# Designing a minibinder against a DUF3052 protein

The target is a DUF3052 domain-containing protein from Bacteroidota. Its binding site is a mostly helical surface that mixes hydrophobic, polar and charged side chains.

Target sequence: MQETIKKFKFKDKGIVLNAPDSLEDKFVELGFETSLHKEDKSKNTLVFINNQKEYLDFLTNSLERIEDDSVLWFGYPKGTSKIKTDINRDTIRTTGEEFGITTVTAVSINETWSALRFRPIDKVGKR

Starting binder, 67 residues: QDELEEFLRLARELYADSPADLEYAYMLYEILANAPPARRRRLLRRFIRRLRRKLKKKKKKKQQQQQ

Predicted complex (target, then binder):
């Protein structure tokens, strides 16, 4: 798990949201918090989404709590997993673009979960 | 209320031939209807502007195909 977490490139203690029970305890053991703060925007965030509704709920209600162009990842079920879902890598990207963010890289969490890193659309491809 | 109805009207027109996109629009409508008024208004203004832009592009392509 520690080697997997290094792939996220978090710059500080992270926040993990909506993690599967099997993974939440592991993240908490490594110092992750499990809820957003009301007063501070999150700079290092991993959000697990099982389906389109969970994704849209976050984008609509919680995205404003994420610091602009911070480290933001969405974890989602792999196409080879047994989790039935209405989202995939392509739909997660296109839906996020409706909210002004787009994908920049992907990592594997485990056999069941992948994660996509997002940045603001206006930051992608700029050097 | 008026902006929610406008959003849905535009989505139905744009996505008439795309059941998956229309399902997305209905899901978003439901979430926005239950969101705090300020957030709802801010997001709806953004989505409505985007939908209108997409509809204008779609109508322009249809005209070009007919020429």

Every structure and outcome here comes from computer prediction, with no measurement of binding. Each variant mutates the parent sequence, meaning the best binder so far, and is carried forward only if it improves on it.

## Variant 1

Q: Binder Leu28 grazes target Leu56, Thr60 and Phe99, while Arg46 brushes target Glu98, Phe99 and Gly100. What follows from glycine in place of Leu28 and phenylalanine in place of Arg46?

A: Binding is predicted to weaken, and no reliable complex emerges. Glycine may destabilize the binder's second helix, though either mutation could be responsible.

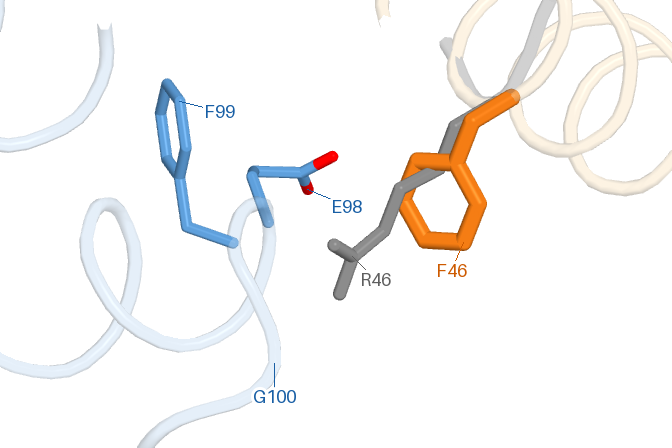
Phenylalanine in place of Arg46, overlaid on the parent's pose near target Glu98, Phe99 and Gly100 (old side chain gray, new orange, target blue). Here and below, any dashes link polar atoms that lie close in one sampled model; the text counts only contacts that most of the models share.

## Variant 2

Q: Binder Leu32 skims target Thr60. Arg39 rests against target Thr60, hydrogen-bonds to Asn61 and forms a salt bridge with Glu64. What about tyrosine in place of Leu32 and glutamate in place of Arg39?

A: This is a predicted loss, with the binder's placement uncertain. Reversing the charge plausibly turns attraction to target Glu64 into repulsion.

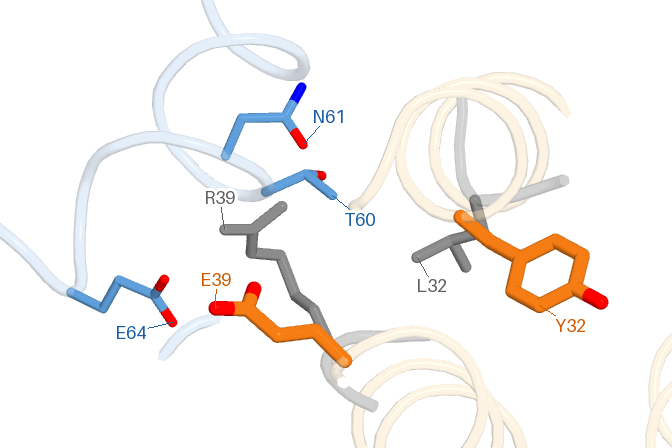
Glutamate in place of Arg39 and tyrosine in place of Leu32, overlaid near target Thr60, Asn61 and Glu64.

## Variant 3

Q: Binder Tyr24 leans on target Leu56, and Leu32 lies near target Thr60. How do methionine in place of Tyr24 and glutamine in place of Leu32 fare?

A: The variant is predicted to bind worse and has no dependable pose. Losing either the aromatic ring or the hydrophobic leucine could matter.

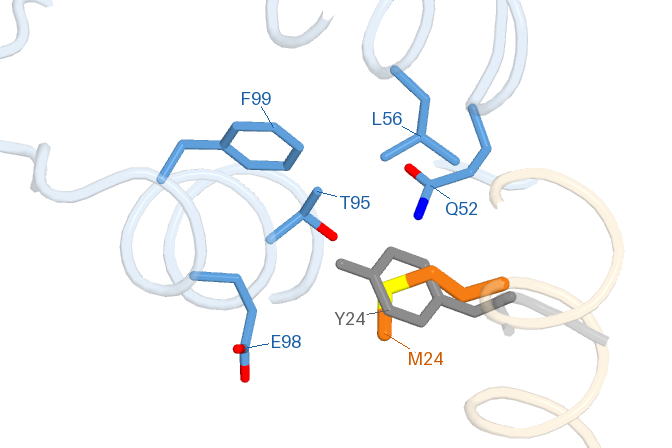
Methionine in place of Tyr24, near target Gln52, Leu56 and Thr95.

## Variant 4

Q: Binder Arg39 and Lys54 form salt bridges with target Glu64 and Glu98, respectively. What happens with tyrosine in place of Arg39 and arginine in place of Lys54?

A: The pair is predicted to be harmful, leaving the docking unresolved. Tyrosine is the likelier cause, since it removes a positive charge while arginine preserves one.

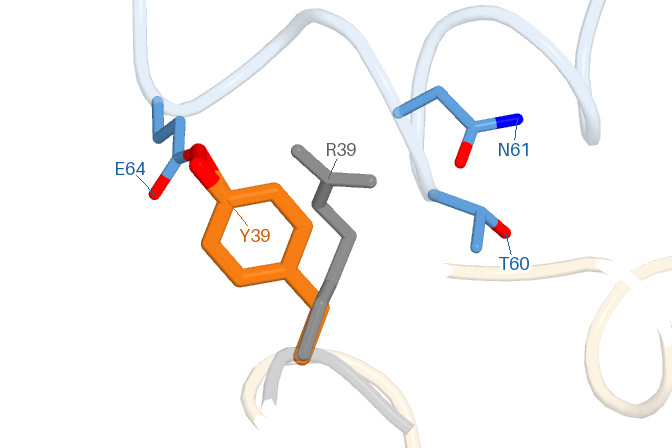
Tyrosine in place of Arg39, near target Thr60, Asn61 and Glu64.

## Variant 5

Q: Binder Leu28 lightly touches target Leu56, Thr60 and Phe99, and Arg42 pairs with target Glu64. What comes of phenylalanine in place of Leu28 and methionine in place of Arg42?

A: They are predicted to be harmless, without benefit, so the parent sequence stays. Phe28 packs against target Leu56 and Phe99, while Met42 finds no lasting partner. Binder Arg39 moves its hydrogen bond from target Asn61 to the Leu59 backbone. Added packing may offset the lost salt bridge.

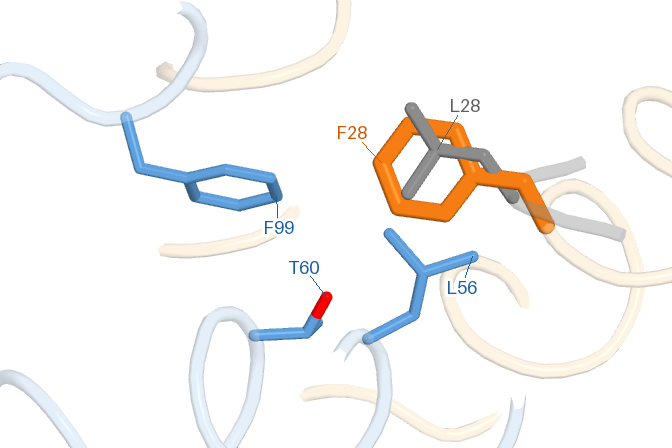
Phenylalanine in place of Leu28, near target Leu56, Thr60 and Phe99.

## Variant 6

Q: Binder Tyr24 contacts target Leu56, and Lys54 pairs with target Glu98. What about phenylalanine in place of Tyr24 and arginine in place of Lys54?

A: Predicted binding is about unchanged, and neither is kept. Phe24 touches target Leu56, Thr95 and Glu98, and Arg54 retains the salt bridge. The hydroxyl of Tyr24 seems dispensable.

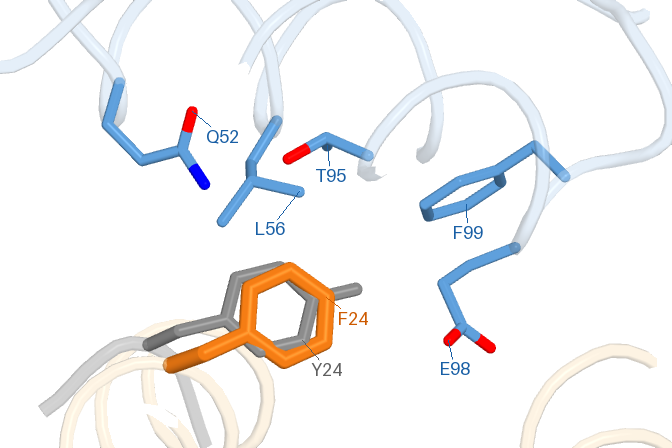
Phenylalanine in place of Tyr24, near target Leu56, Thr95 and Glu98.

## Variant 7

Q: Binder Leu32 just reaches target Thr60, and Arg46 grazes target Glu98 through Gly100. What do threonine in place of Leu32 and asparagine in place of Arg46 do?

A: By the model, this variant is less likely to bind, and its pose is uncertain. Such faint original contacts explain little, but both replacements favor helices less, which may unsettle the fold.

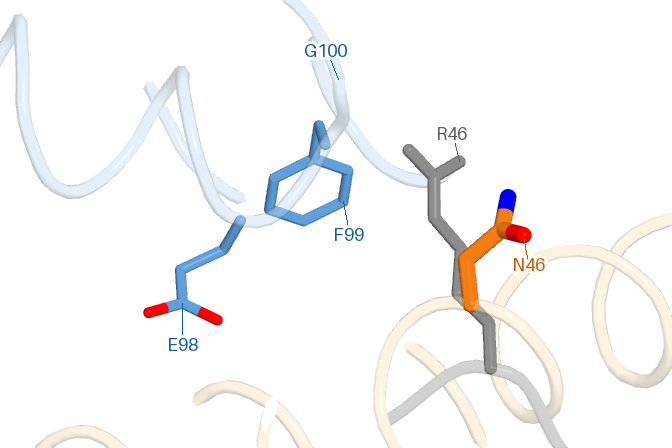
Asparagine in place of Arg46, near target Glu98, Phe99 and Gly100.

## Variant 8

Q: Binder Phe47 sits against target Glu98 and Phe99, and Lys54 pairs with that glutamate. How do lysine in place of Phe47 and asparagine in place of Lys54 fare?

A: They are predicted to weaken binding, with no convincing arrangement. Removing aromatic packing and a salt bridge together probably loosens the binder's third helix from the target.

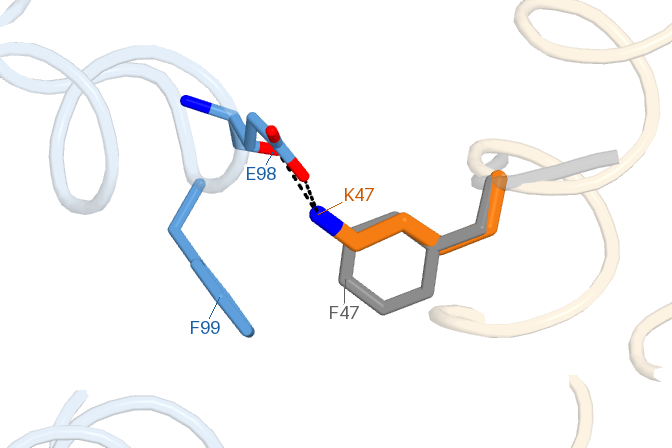
Lysine in place of Phe47, near target Glu98 and Phe99.

## Variant 9

Q: Binder Leu28 brushes target Leu56, Thr60 and Phe99, while Phe47 rests on target Glu98 and Phe99. What about alanine in place of each?

A: The result is a predicted loss without a settled pose. Alanine suits helices, so missing hydrophobic bulk is the likelier explanation.

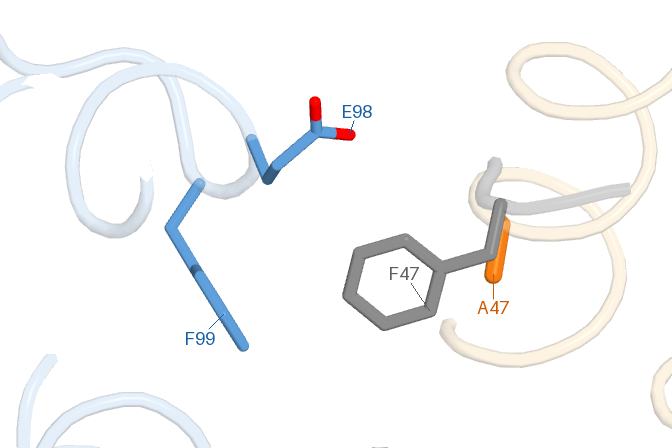
Alanine in place of Phe47, overlaid near target Glu98 and Phe99.

## Variant 10

Q: Binder Asp21 has no stable target contact, whereas Ile31 meets target Leu56, Asp57 and Thr60. What follows from methionine in place of Asp21 and valine in place of Ile31?

A: The variant is predicted to bind better and becomes the parent sequence. Val31 keeps those contacts and adds target Lys53, while Met21 gains none. Binder Leu28 settles onto target Leu56, and Arg39 loses its hydrogen bond to target Asn61. The smaller valine may let the helix sit closer, although Met21 could contribute indirectly.

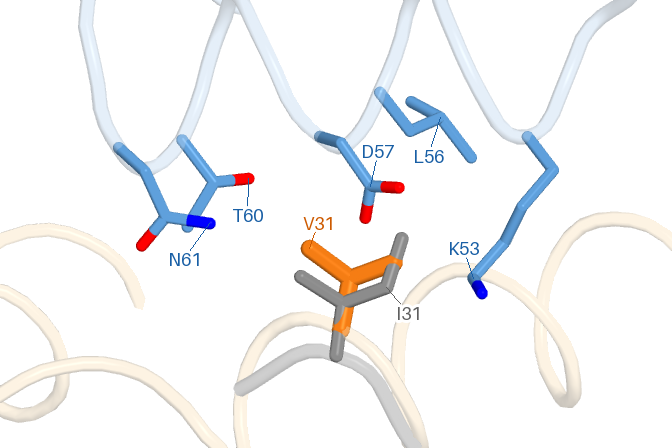
Valine in place of Ile31, near target Lys53, Leu56, Asp57 and Thr60.

## Variant 11

Q: Binder Leu28 rests on target Leu56, and Leu43 on target Thr60 and Phe99. What happens with methionine in place of Leu28 and arginine in place of Leu43?

A: A large predicted loss follows, and the binder cannot be placed reliably. Arg43 probably forces a charge into hydrophobic packing, though its effect is not isolated.

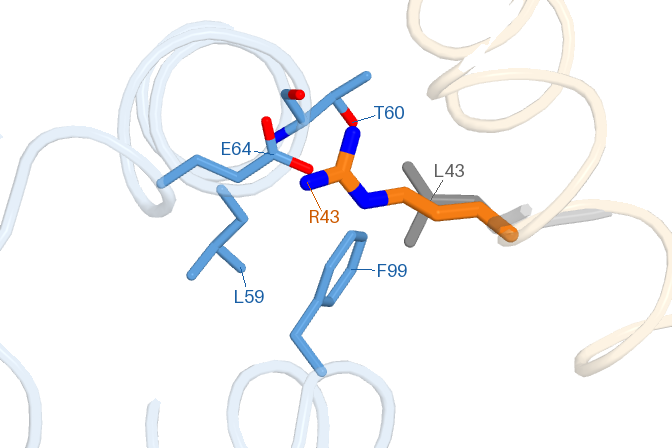
Arginine in place of Leu43, overlaid near target Leu59, Thr60 and Phe99.

## Variant 12

Q: Binder Pro36, in a loop, grazes target Asn61. Arg39 contacts target Asn61, hydrogen-bonds to the Thr60 backbone and pairs with Glu64. What about arginine in place of Pro36 and tyrosine in place of Arg39?

A: Binding is predicted to weaken, with no trustworthy pose. A nearby arginine apparently cannot make up for losing Arg39.

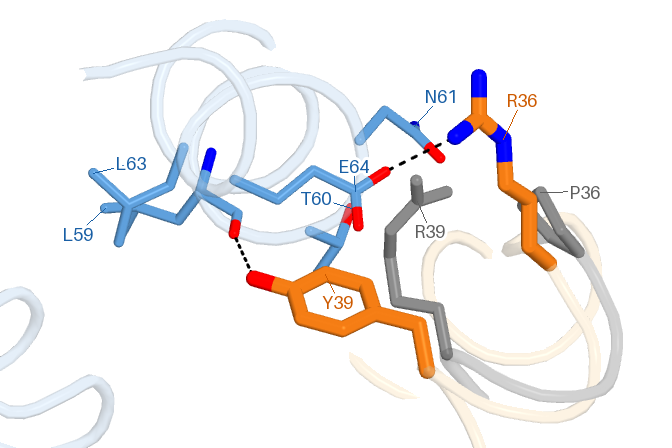
Arginine in place of Pro36 and tyrosine in place of Arg39, near target Thr60, Asn61 and Glu64.

## Variant 13

Q: Binder Pro36 skims target Asn61, while Arg50 packs against target Glu98 and forms a salt bridge with it. How do arginine in place of Pro36 and lysine in place of Arg50 fare?

A: They bring a large predicted gain, and both enter the parent sequence. Arg36 forms a salt bridge with target Glu64, while Lys50 only brushes target Glu98. Binder Arg39 gains a hydrogen bond to the target's Leu59 backbone and stops packing against Asn61. The new bridge may drive the gain, which would point to Tyr39 as the problem in variant 12.

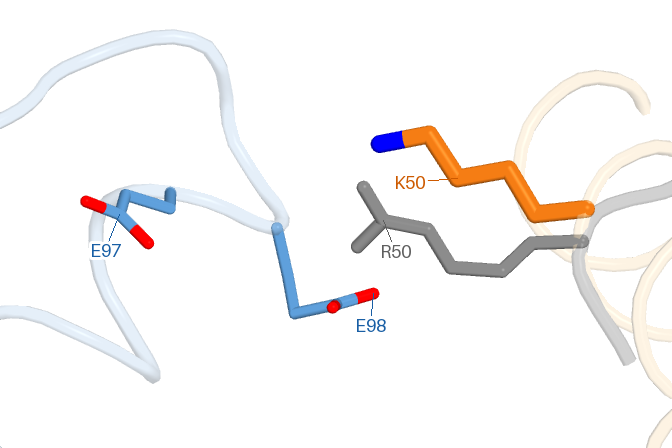
Lysine in place of Arg50, near target Glu97 and Glu98.

## Variant 14

Q: Binder Arg46 grazes target Glu98 and Phe99, and Phe47 presses against both. What comes of valine in place of Arg46 and aspartate in place of Phe47?

A: The variant is predicted to bind far worse, with its docking unresolved. Aspartate likely sacrifices aromatic packing while repelling target Glu98, and valine may strain the helix.

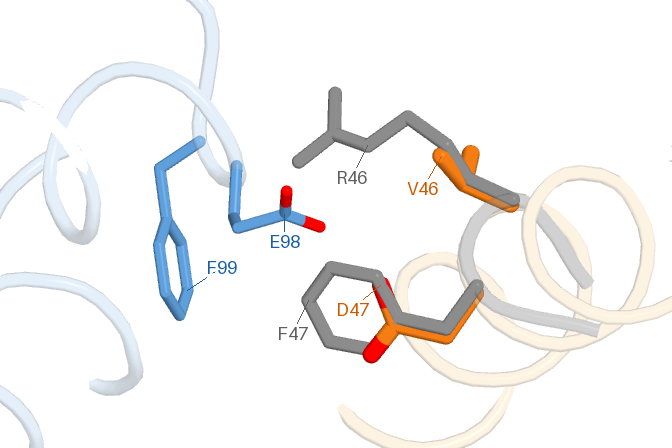
Valine in place of Arg46 and aspartate in place of Phe47, overlaid near target Glu98 and Phe99.

## Variant 15

Q: Binder Tyr24 touches target Leu56, and Met27 spans target Gln52, Lys53 and Leu56. What about methionine in place of Tyr24 and leucine in place of Met27?

A: Together they are predicted to be very harmful. Met24 only grazes the target, Leu27 holds just target Gln52, and binder Arg39 loses its bridge to target Glu64. Both replacements are hydrophobic, so shape appears to matter around target Leu56.

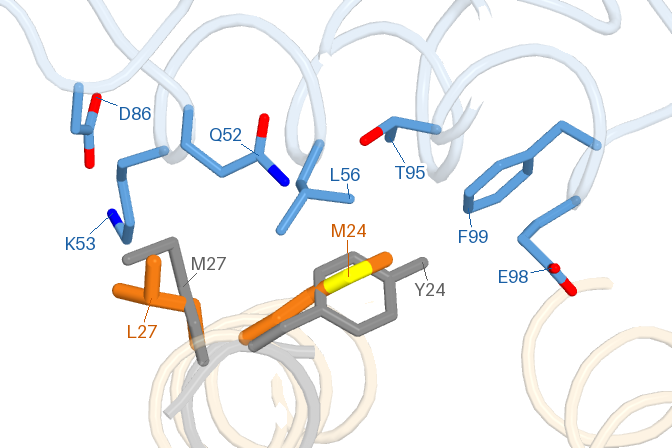
Methionine in place of Tyr24 and leucine in place of Met27, near target Gln52, Lys53 and Leu56.

## Variant 16

Q: Binder Ala25 makes no lasting target contact, and Arg42 pairs with target Glu64. What follows from tyrosine in place of Ala25 and asparagine in place of Arg42?

A: The pair is predicted to be helpful and is kept. Neither new residue consistently touches the target, so their contacts do not explain the gain.

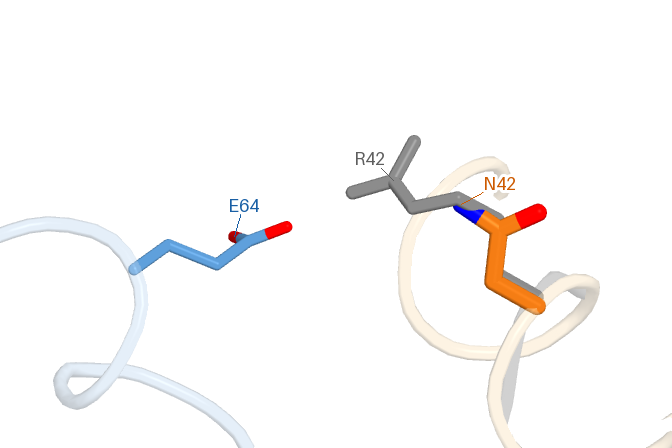
Asparagine in place of Arg42, near target Glu64.

## What this target wants

Variant 16 is the best design overall, predicted to bind far better than the start, with a confidently modelled interface. It carries Met21, Tyr25, Val31, Arg36, Asn42 and Lys50.

Final sequence: QDELEEFLRLARELYADSPAMLEYYYMLYEVLANARPARRRNLLRRFIRKLRRKLKKKKKKKQQQQQ

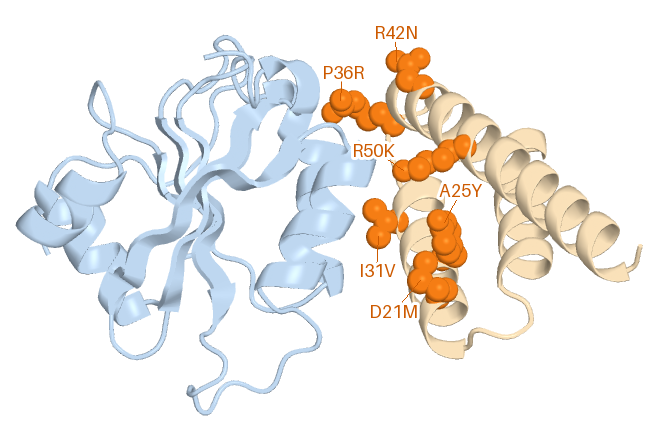
The final complex, with the target pale blue, the binder pale orange and the mutated side chains as orange spheres.

The predictions favor close hydrophobic packing around target Leu56: an aromatic ring at binder position 24, methionine at 27, leucine or phenylalanine at 28, and valine at 31. Binder Leu43 and Phe47, joined by Arg46, cover target Phe99.

They also favor positive charges facing the target's glutamates. Binder Arg36 and Arg39 pair with target Glu64, and Arg39 hydrogen-bonds to the target backbone at Leu59 and Thr60. Binder Lys50 pairs with target Glu98 in the final model, while a charge at binder position 42 appears dispensable.

Because mutations came in pairs, these individual preferences are inferences. The predictions argue against replacing binder Arg39 or Leu32, putting charges at 43 or 47, and shrinking the side chains at 28 and 47.